# A nanobody against an alanine N-acetyltransferase

The binder covers a patch of β-strands and adjoining loops on [ribosomal protein bS18]-alanine N-acetyltransferase from Eubacteriales. This surface has an acidic side, a run of arginines and several hydrophobic side chains.

Target sequence: MILIEKDNNTDLCRDIGVIEKECFSVPWTSRSIESQVLTDGSVAALIRDDRSDNRPVGYICGQSVSDECELYRIAVLPAYRKQGAADLLMTYFLDKCRESGIKNVFLEVRCDNEPAKRLYEKHGFCEVGRRRNYYTEPICDALIYKAEL

Starting nanobody: EVQLVESGGGLVQAGGSLRLFCAASGFLFGIYIIAWLRQAPGKRREWVADIYDEGRTNYADSVKDRFTISRDNAKNTVSLQMNSLKPEDTAIYFCARELLDADVDNRDDEEKYDYWGQGTQVTVSS

This is the structural model for those sequences.
């Protein structure tokens, strides 16, 4: 059972840190997490497993400027993937953006990240830009995706 | 509320240097290519330089090796360092935001850009 929870900023940053360490080789620092989720215009959400002592299992975050928002990260622990957690996080994030008056959401994704591209396209994102050789390990273009809300 | 505001223009003698700044607000600065264009009296606007969101740069042949474009995504600014200035560099300099899906074949085409600053005058005396 996956539970969405977003109402405790102190727990939110700590739990994002746990997910970061398990999902990324170069995780965000505590200060970076705070600057991403505790500033005006931030949008963030977390999913917990209420059957495993409310373990944090995934999160999504982004930042808005005016009526635009950039999705910075979406992550789900490997053991919890393919259970719909990313879809729930994305649906929640886009709904919060709509409620806040956001008109356009943008993100950048590796051109070779097919699972992420499918997730984004399922949620209404389309490619609107491309940056050749943006990523270097391995070399790959970045795609700029946009969802109109 | 998209705004681009240029500063740093002025009068300088040939061989001198100036540094222009473009301050951006009201949009997601970090995903856009920003360009400098210029317009000399009686001429069309012409592209001078641009800088990609990841930092790659391009320059017109007429300014290569004399001008340097840079950006600071934390401060939402782009700058143009202009060295070894010539009277031919006299123009109003504009900061412009490139459309995400713009046709990249013609950097001089004003339809490539969707927002412009008011411009800053650079005058190079002989």
């Amino acid at each position: 059972m996956i539970l969405i929870e977003k109402d405790n900023n102190t727990d939110l940053c700590r739990d994002i840190g746990v997910i970061e360490k398990e999902c990324f080789s170069v995780p965000w620092t505590s200060r970076s997490i705070e600057s991403q989720v505790l500033t005006d215009g931030s949008v963030a959400a977390l999913i917990r497993d209420d059957r495993s002592d409310n373990r944090p299992v995934g999160y999504i975050c982004g930042q808005s400027v005016s009526d635009e928002c950039e999705l910075y990260r979406i992550a789900v622990l490997p053991a919890y993937r393919k259970q719909g957690a990313a879809d729930l996080l994305m649906t929640y994030f886009l709904d919060k953006c709509r409620e806040s008056g956001i008109k356009n959401v943008f993100l950048e994704v590796r051109c070779d990240n097919e699972p992420a591209k499918r997730l984004y396209e399922k949620h209404g994102f389309c490619e609107v830009g491309r940056r050749r050789n943006y990523y270097t390990e391995p070399i790959c273009d970045a795609l700029i995706y946009k969802a109109e809300l | 509320e998209v705004q681009l505001v240029e500063s740093g223009g002025g009068l300088v003698q040939a061989g001198g240097s100036l540094r222009l700044f473009c301050a951006a607000s009201g949009f997601l600065f970090g995903i856009y290519i920003i360009a400098w264009l210029r317009q000399a009296p009686g001429k069309r606007r012409e592209w001078v330089a641009d800088i990609y969101d990841e930092g790659r740069t391009n320059y017109a042949d007429s300014v290569k090796d004399r001008f340097t474009i840079s950006r600071d995504n934390a401060k939402n600014t782009v700058s143009l360092q202009m060295n070894s200035l010539k009277p031919e560099d006299t123009a109003i300099y504009f900061c412009a935001r490139e459309l995400l899906d713009a046709d990249v074949d013609n950097r001089d085409d004003e339809e490539k850009y969707d927002y412009w600053g008011q411009g800053t005058q650079v005058t190079v005396s002989s």

All structures and outcomes here are computed predictions, and none is an experimental measurement. Numbering runs sequentially along each chain rather than by an antibody scheme, and residues belong to the binder unless assigned to the target. Each step is compared with the parent sequence, the best design up to that point.

## Step 1: L28Y

Q: What happens when L28 in CDR1 becomes tyrosine?

A: The replacement is predicted to be severely damaging and is dropped. L28 nestles among target V65, E68, C69, E70 and F106, with a backbone hydrogen bond to target E68. With tyrosine, no reliable binding arrangement emerges, perhaps because the larger ring does not fit.

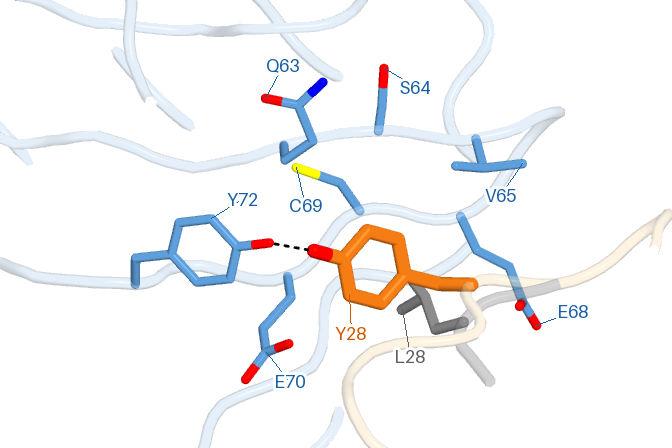
L28Y near target V65, E68, C69 and E70, with the old side chain gray, the new one orange and target residues blue. Each close-up shows one of several predicted models, with close polar atoms joined by dashes; the text goes by what most predictions agree on, which may be fewer bonds.

## Step 2: Y32N and D53H

Q: How does Y32N in CDR1 fare together with D53H in CDR2?

A: The pair ranks far worse and is discarded. Y32 only grazes the target, while D53 forms a salt bridge with target R131, despite lying near acidic target E108. The variant cannot be placed with confidence. Losing the charge pair could explain this, but so could losing the aromatic ring.

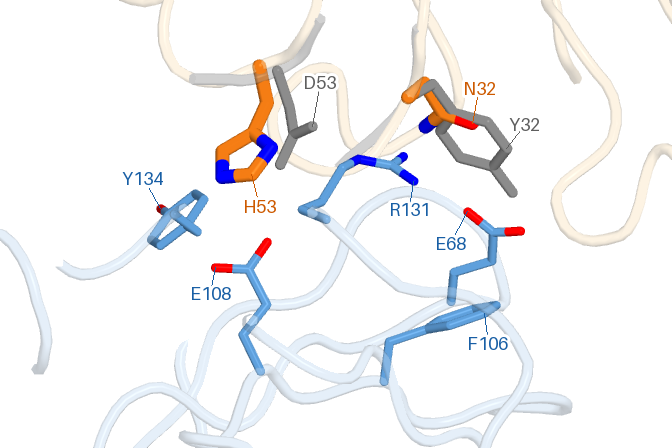
Y32N and D53H overlaid on the parent's pose, with target E68, F106, E108 and R131.

## Step 3: G26Y

Q: Does putting a tyrosine at G26 in CDR1 make a difference?

A: It is predicted to be tolerated, ranking about level, so the parent sequence stays. Like the glycine, Y26 only brushes target V65 and S66. Elsewhere, L100 and D101 come to rest against target V128 without evident benefit.

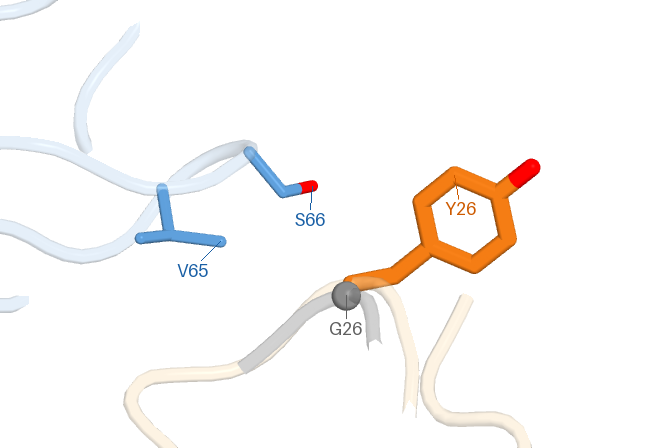
G26Y beside target V65 and S66.

## Step 4: Y52D and R56E

Q: What follows from two acidic replacements in CDR2, Y52D and R56E?

A: The modelled interface deteriorates sharply, and neither is kept. Y52 lies against target R131, and R56 donates a hydrogen bond to the backbone of target R132. The variant has no dependable pose. Acids might seem suited to these arginines, but aspartate lacks tyrosine's broad face and glutamate cannot donate that bond. Either replacement could be responsible.

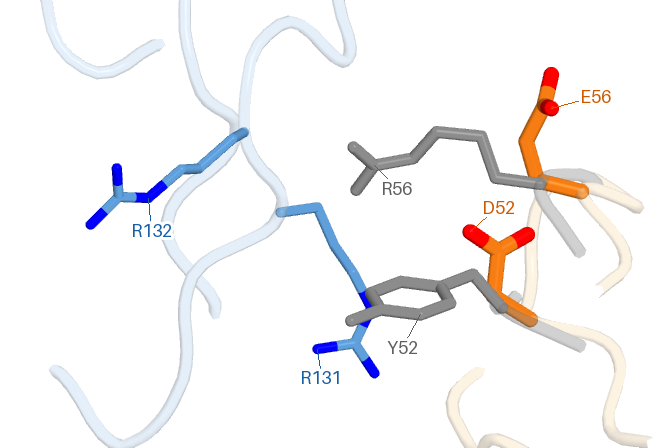
Y52D and R56E with target R131 and R132.

## Step 5: G26Y and L100I

Q: How does G26Y perform when joined by L100I in CDR3?

A: This combination ranks better and becomes the parent sequence. Y26 still only skims target V65 and S66. Whereas L100 leans on target F106 and I144, I100 meets target V128.

Since G26Y alone is neutral, the gain points to L100I, at least alongside Y26. Isoleucine branches closer to the backbone than leucine and may seat the loop better on the target strand. Reaching target V128 is unlikely to be the whole reason, as leucine does so in step 3.

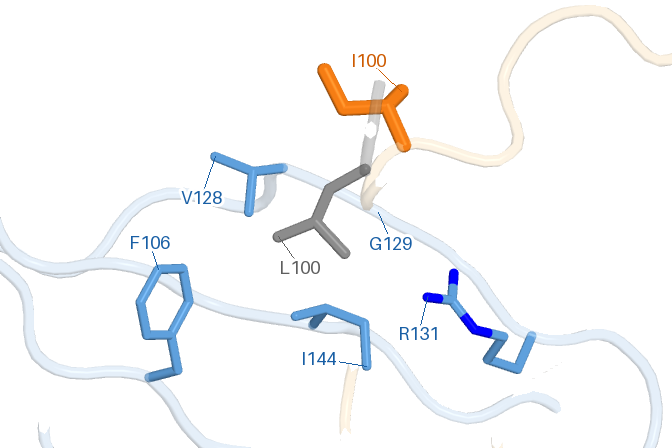
L100I among target F106, V128 and I144.

## Step 6: Y32F and E54L

Q: What is the effect of Y32F in CDR1 combined with E54L in CDR2?

A: The design ranks far worse and is set aside. In the parent sequence, Y32 now forms a hydrogen bond to target E68, and E54 rests against target Y134. Both replacements remove polar groups, and no convincing complex results. This step cannot separate their effects.

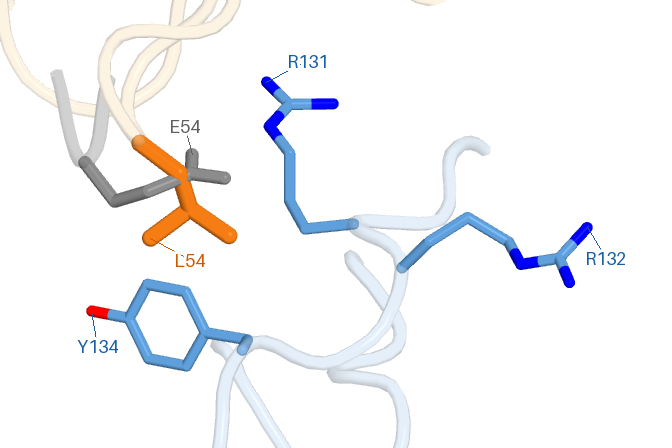
E54L with target R131, R132 and Y134.

## Step 7: F27V

Q: What if F27 in CDR1 shrinks to valine?

A: F27V is predicted to be highly damaging and is not retained. F27 makes only glancing contact with target V65 and E68, yet the variant's placement becomes uncertain. The contacts do not explain this, though the ring may support the shape of CDR1.

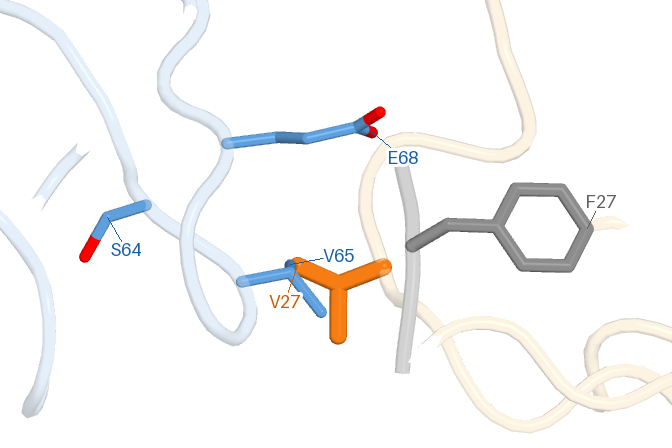
F27V superimposed on the parent's pose, near target S64, V65 and E68.

## Step 8: F27V and K112L

Q: Where does F27V rank when paired with K112L in CDR3?

A: It ranks worse than the parent sequence, which stays. V27 just grazes target V65, L28 loses its backbone hydrogen bond to target E68, and D53 no longer presses against target R131. K112L appears to soften the harm of F27V, although neither lysine nor leucine there has a lasting target contact to explain why.

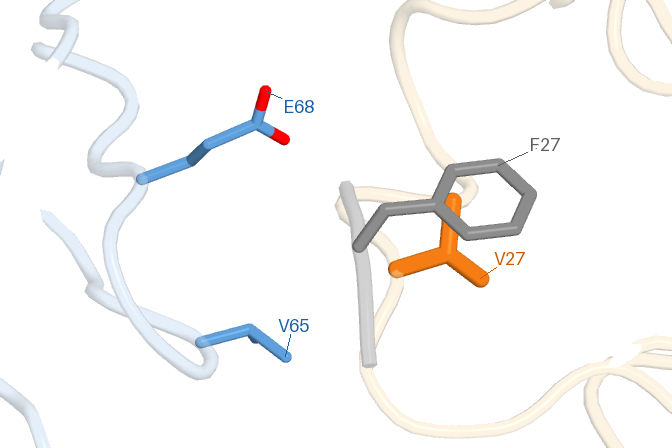
F27V with target V65 and E68.

## Step 9: Y115R

Q: How does the design respond to Y115R in CDR3?

A: Its rank is essentially unchanged, and the replacement is not adopted. Neither side chain engages the target steadily. R97 gains a salt bridge with target E68, a reminder that an added charge pair need not improve the prediction.

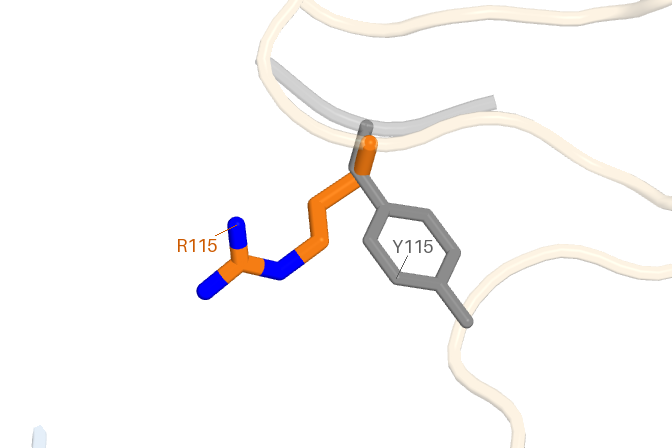
Y115R, with no target residue near enough to show.

## Step 10: F27V and Y52D

Q: What comes of combining F27V in CDR1 with Y52D in CDR2?

A: The result ranks far worse, and both are dropped. The binder gives up one ring near target V65 and E68 and another against target R131, and finds no reliable pose. F27V is very damaging by itself, so the share due to Y52D remains unknown.

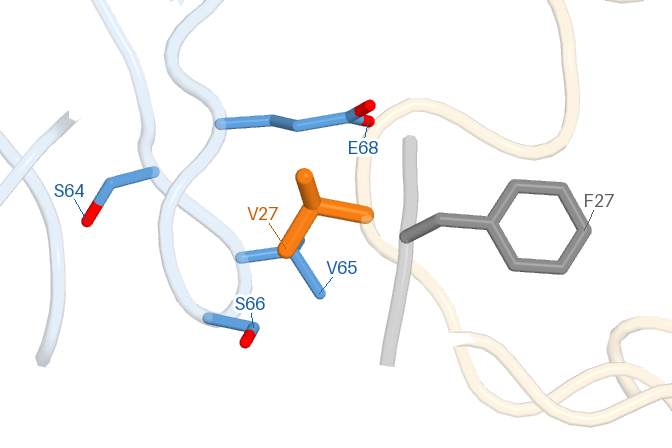
F27V laid over the parent's pose, beside target S64, V65, S66 and E68.

## Step 11: Y32F and R56I

Q: How does Y32F in CDR1 fare alongside R56I in CDR2?

A: The modelled interface improves, and both enter the parent sequence. Position 32 trades its hydrogen bond to target E68 for contact with target F106, a natural partner for a nonpolar ring. I56 has no steady contact, so the bond to the backbone of target R132 is gone.

The binder also shifts. L28 leaves target V65 and E68, Y26 settles onto target V65, and framework residue E1 gains backbone hydrogen bonds to target S66 and D67. The gain may come from this rearrangement, and neither replacement can take sole credit. In hindsight, step 6 may have suffered from E54L or from that particular pairing.

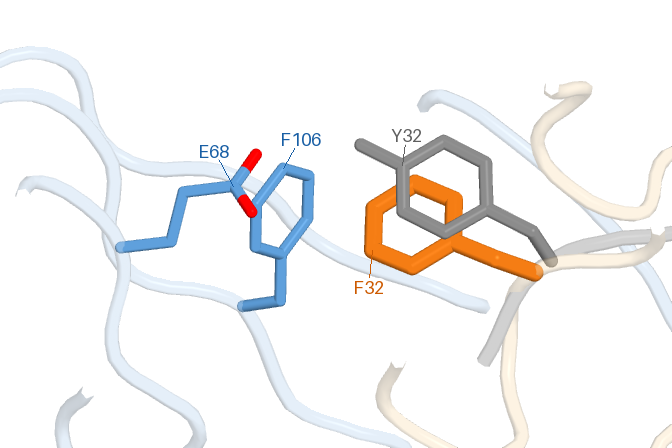
Y32F with target E68 and F106.

## Step 12: E98R

Q: What does reversing a charge in CDR3 with E98R do?

A: It is predicted to be advantageous and is carried forward. Neither residue holds a steady target contact. A102 loses a backbone hydrogen bond to target R132, D103 loses a salt bridge with target R130, and E1 approaches the like charge of target D67. These changes do not account for the gain, which might instead reflect the conformation of CDR3.

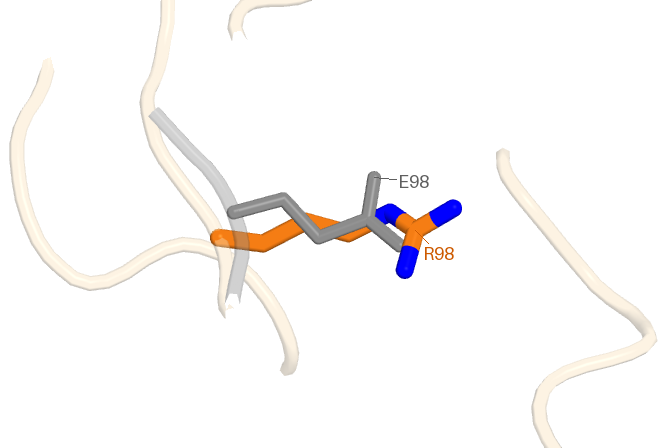
E98R, with no target residue within drawing distance.

## Step 13: F29L and I100F

Q: What results from F29L in CDR1 plus I100F in CDR3?

A: The modelled interface deteriorates greatly, so the parent sequence stands. F29 spans target Q63, V65, E68, C69 and E70, whereas leucine reaches only the last two. I100 by now forms a backbone-to-backbone hydrogen bond with target R130 and touches target R131. F100 lies against both arginines but lacks that bond, and D101 leaves target G129. Reduced coverage and disturbed backbone pairing are both plausible causes.

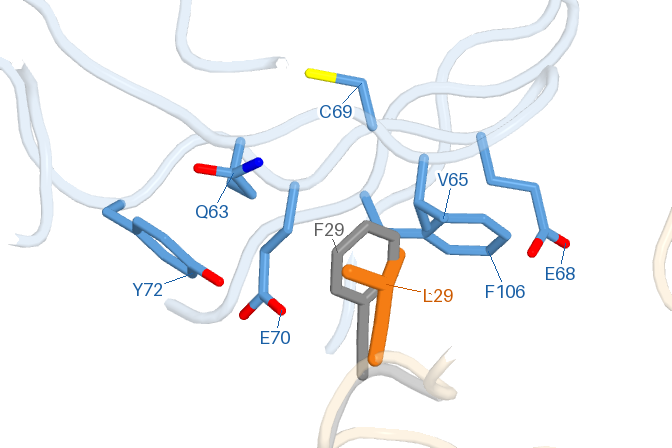
F29L among target Q63, V65, E68, C69 and E70.

## Step 14: Y26L and I100L

Q: How do two leucines, Y26L in CDR1 and I100L in CDR3, compare with the parent sequence?

A: They rank far worse and are rejected. Y26 now rests on target V65 and S66 and forms a hydrogen bond to target E68, while L26 keeps only target V65. L100 preserves isoleucine's contacts and adds target I144. Elsewhere, E1 loses its bond to target D67, F27 parts from target V65, and D101 from target G129. Both loops seem disturbed, so either replacement may contribute.

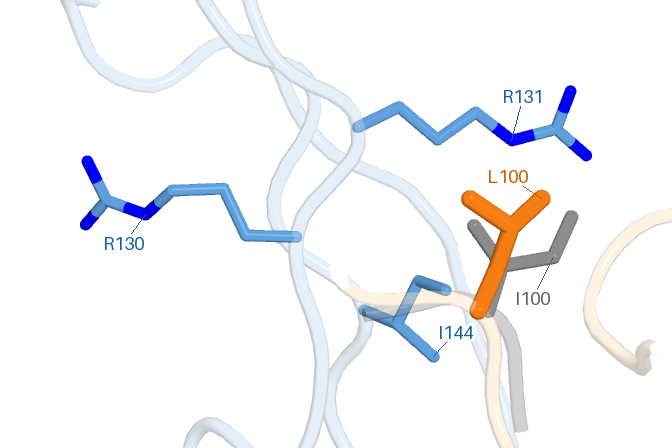
I100L with target R130, R131 and I144.

## Step 15: Y26G and N106D

Q: What happens if Y26G restores the CDR1 glycine while N106D adds an acid to CDR3?

A: The pair is predicted to be strongly damaging and is not kept. Glycine scarcely reaches target V65 and loses tyrosine's contacts with target S66 and E68. E1 separates from target D67, while I100 gains target I144. Position 106 has no stable target contact either way, making the missing tyrosine the likelier cause, though it is not tested alone.

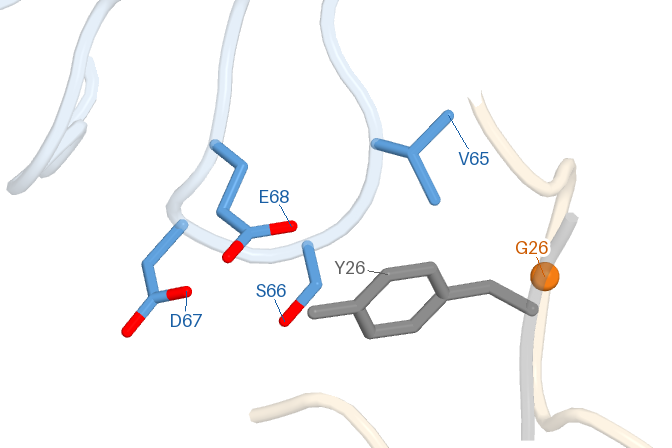
Y26G beside target V65, S66, D67 and E68.

## Step 16: D101Y

Q: What is the outcome of D101Y in CDR3?

A: It ranks far worse, leaving the parent sequence in place. D101 sits against target G129, whereas tyrosine merely brushes target V128 and R130. A short side chain probably fits this close approach to the strand better than a bulky ring. E1 is no longer near the like charge of target D67, but that does not compensate.

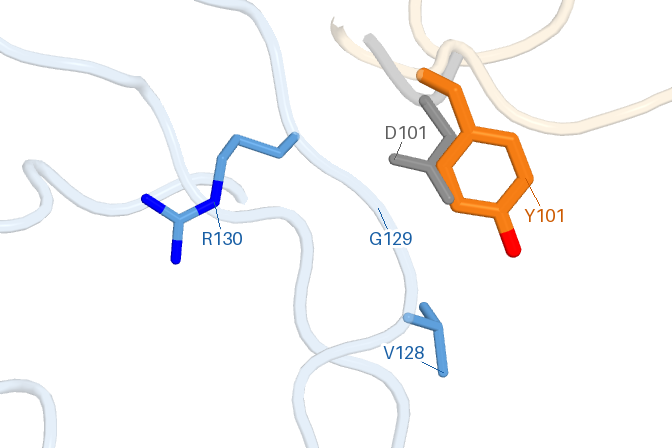
D101Y with target V128, G129 and R130.

## The final design

The best design, from step 12, carries G26Y, Y32F, R56I, E98R and L100I. It ranks far better than the starting nanobody, and its interface is predicted with confidence.

Final sequence: EVQLVESGGGLVQAGGSLRLFCAASYFLFGIFIIAWLRQAPGKRREWVADIYDEGITNYADSVKDRFTISRDNAKNTVSLQMNSLKPEDTAIYFCARRLIDADVDNRDDEEKYDYWGQGTQVTVSS

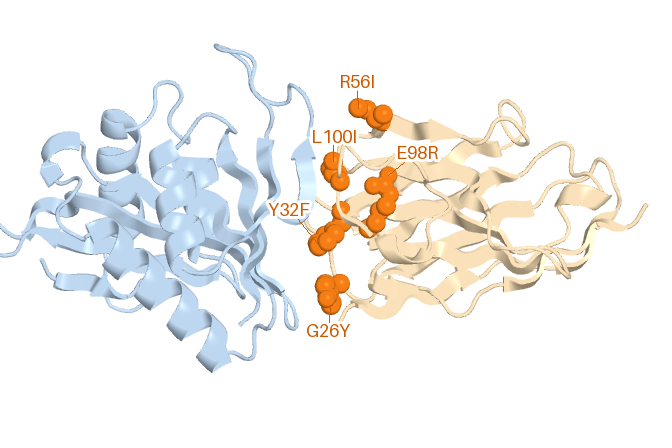
The whole final complex, with the target pale blue, the binder pale orange and side chains that differ from the start as orange spheres.

## What this target wants from a binder

The predictions favor an aromatic CDR1. Y26, F27 and F29 cover the area around target V65, with Y26 also hydrogen-bonding to target E68. Nonpolar I31 and F32, helped by L99 in CDR3, meet target F106.

In CDR3, they favor a close fit along the target strand, with isoleucine at 100, compact aspartate at 101, and backbone hydrogen bonds from I100 and A102 to target R130. Complementary charges complete the modelled interface: E54 with target R131, R97 with target E68, and D103 with target R132. Arginine is preferred to glutamate at 98, apparently for indirect reasons.

The predictions argue against valine at 27, tyrosine at 101 and, in the starting pose, tyrosine at 28. Less certainly, because the evidence comes from paired replacements, they discourage removing the rings at 26, 29 and 52 or the acids at 53 and 54.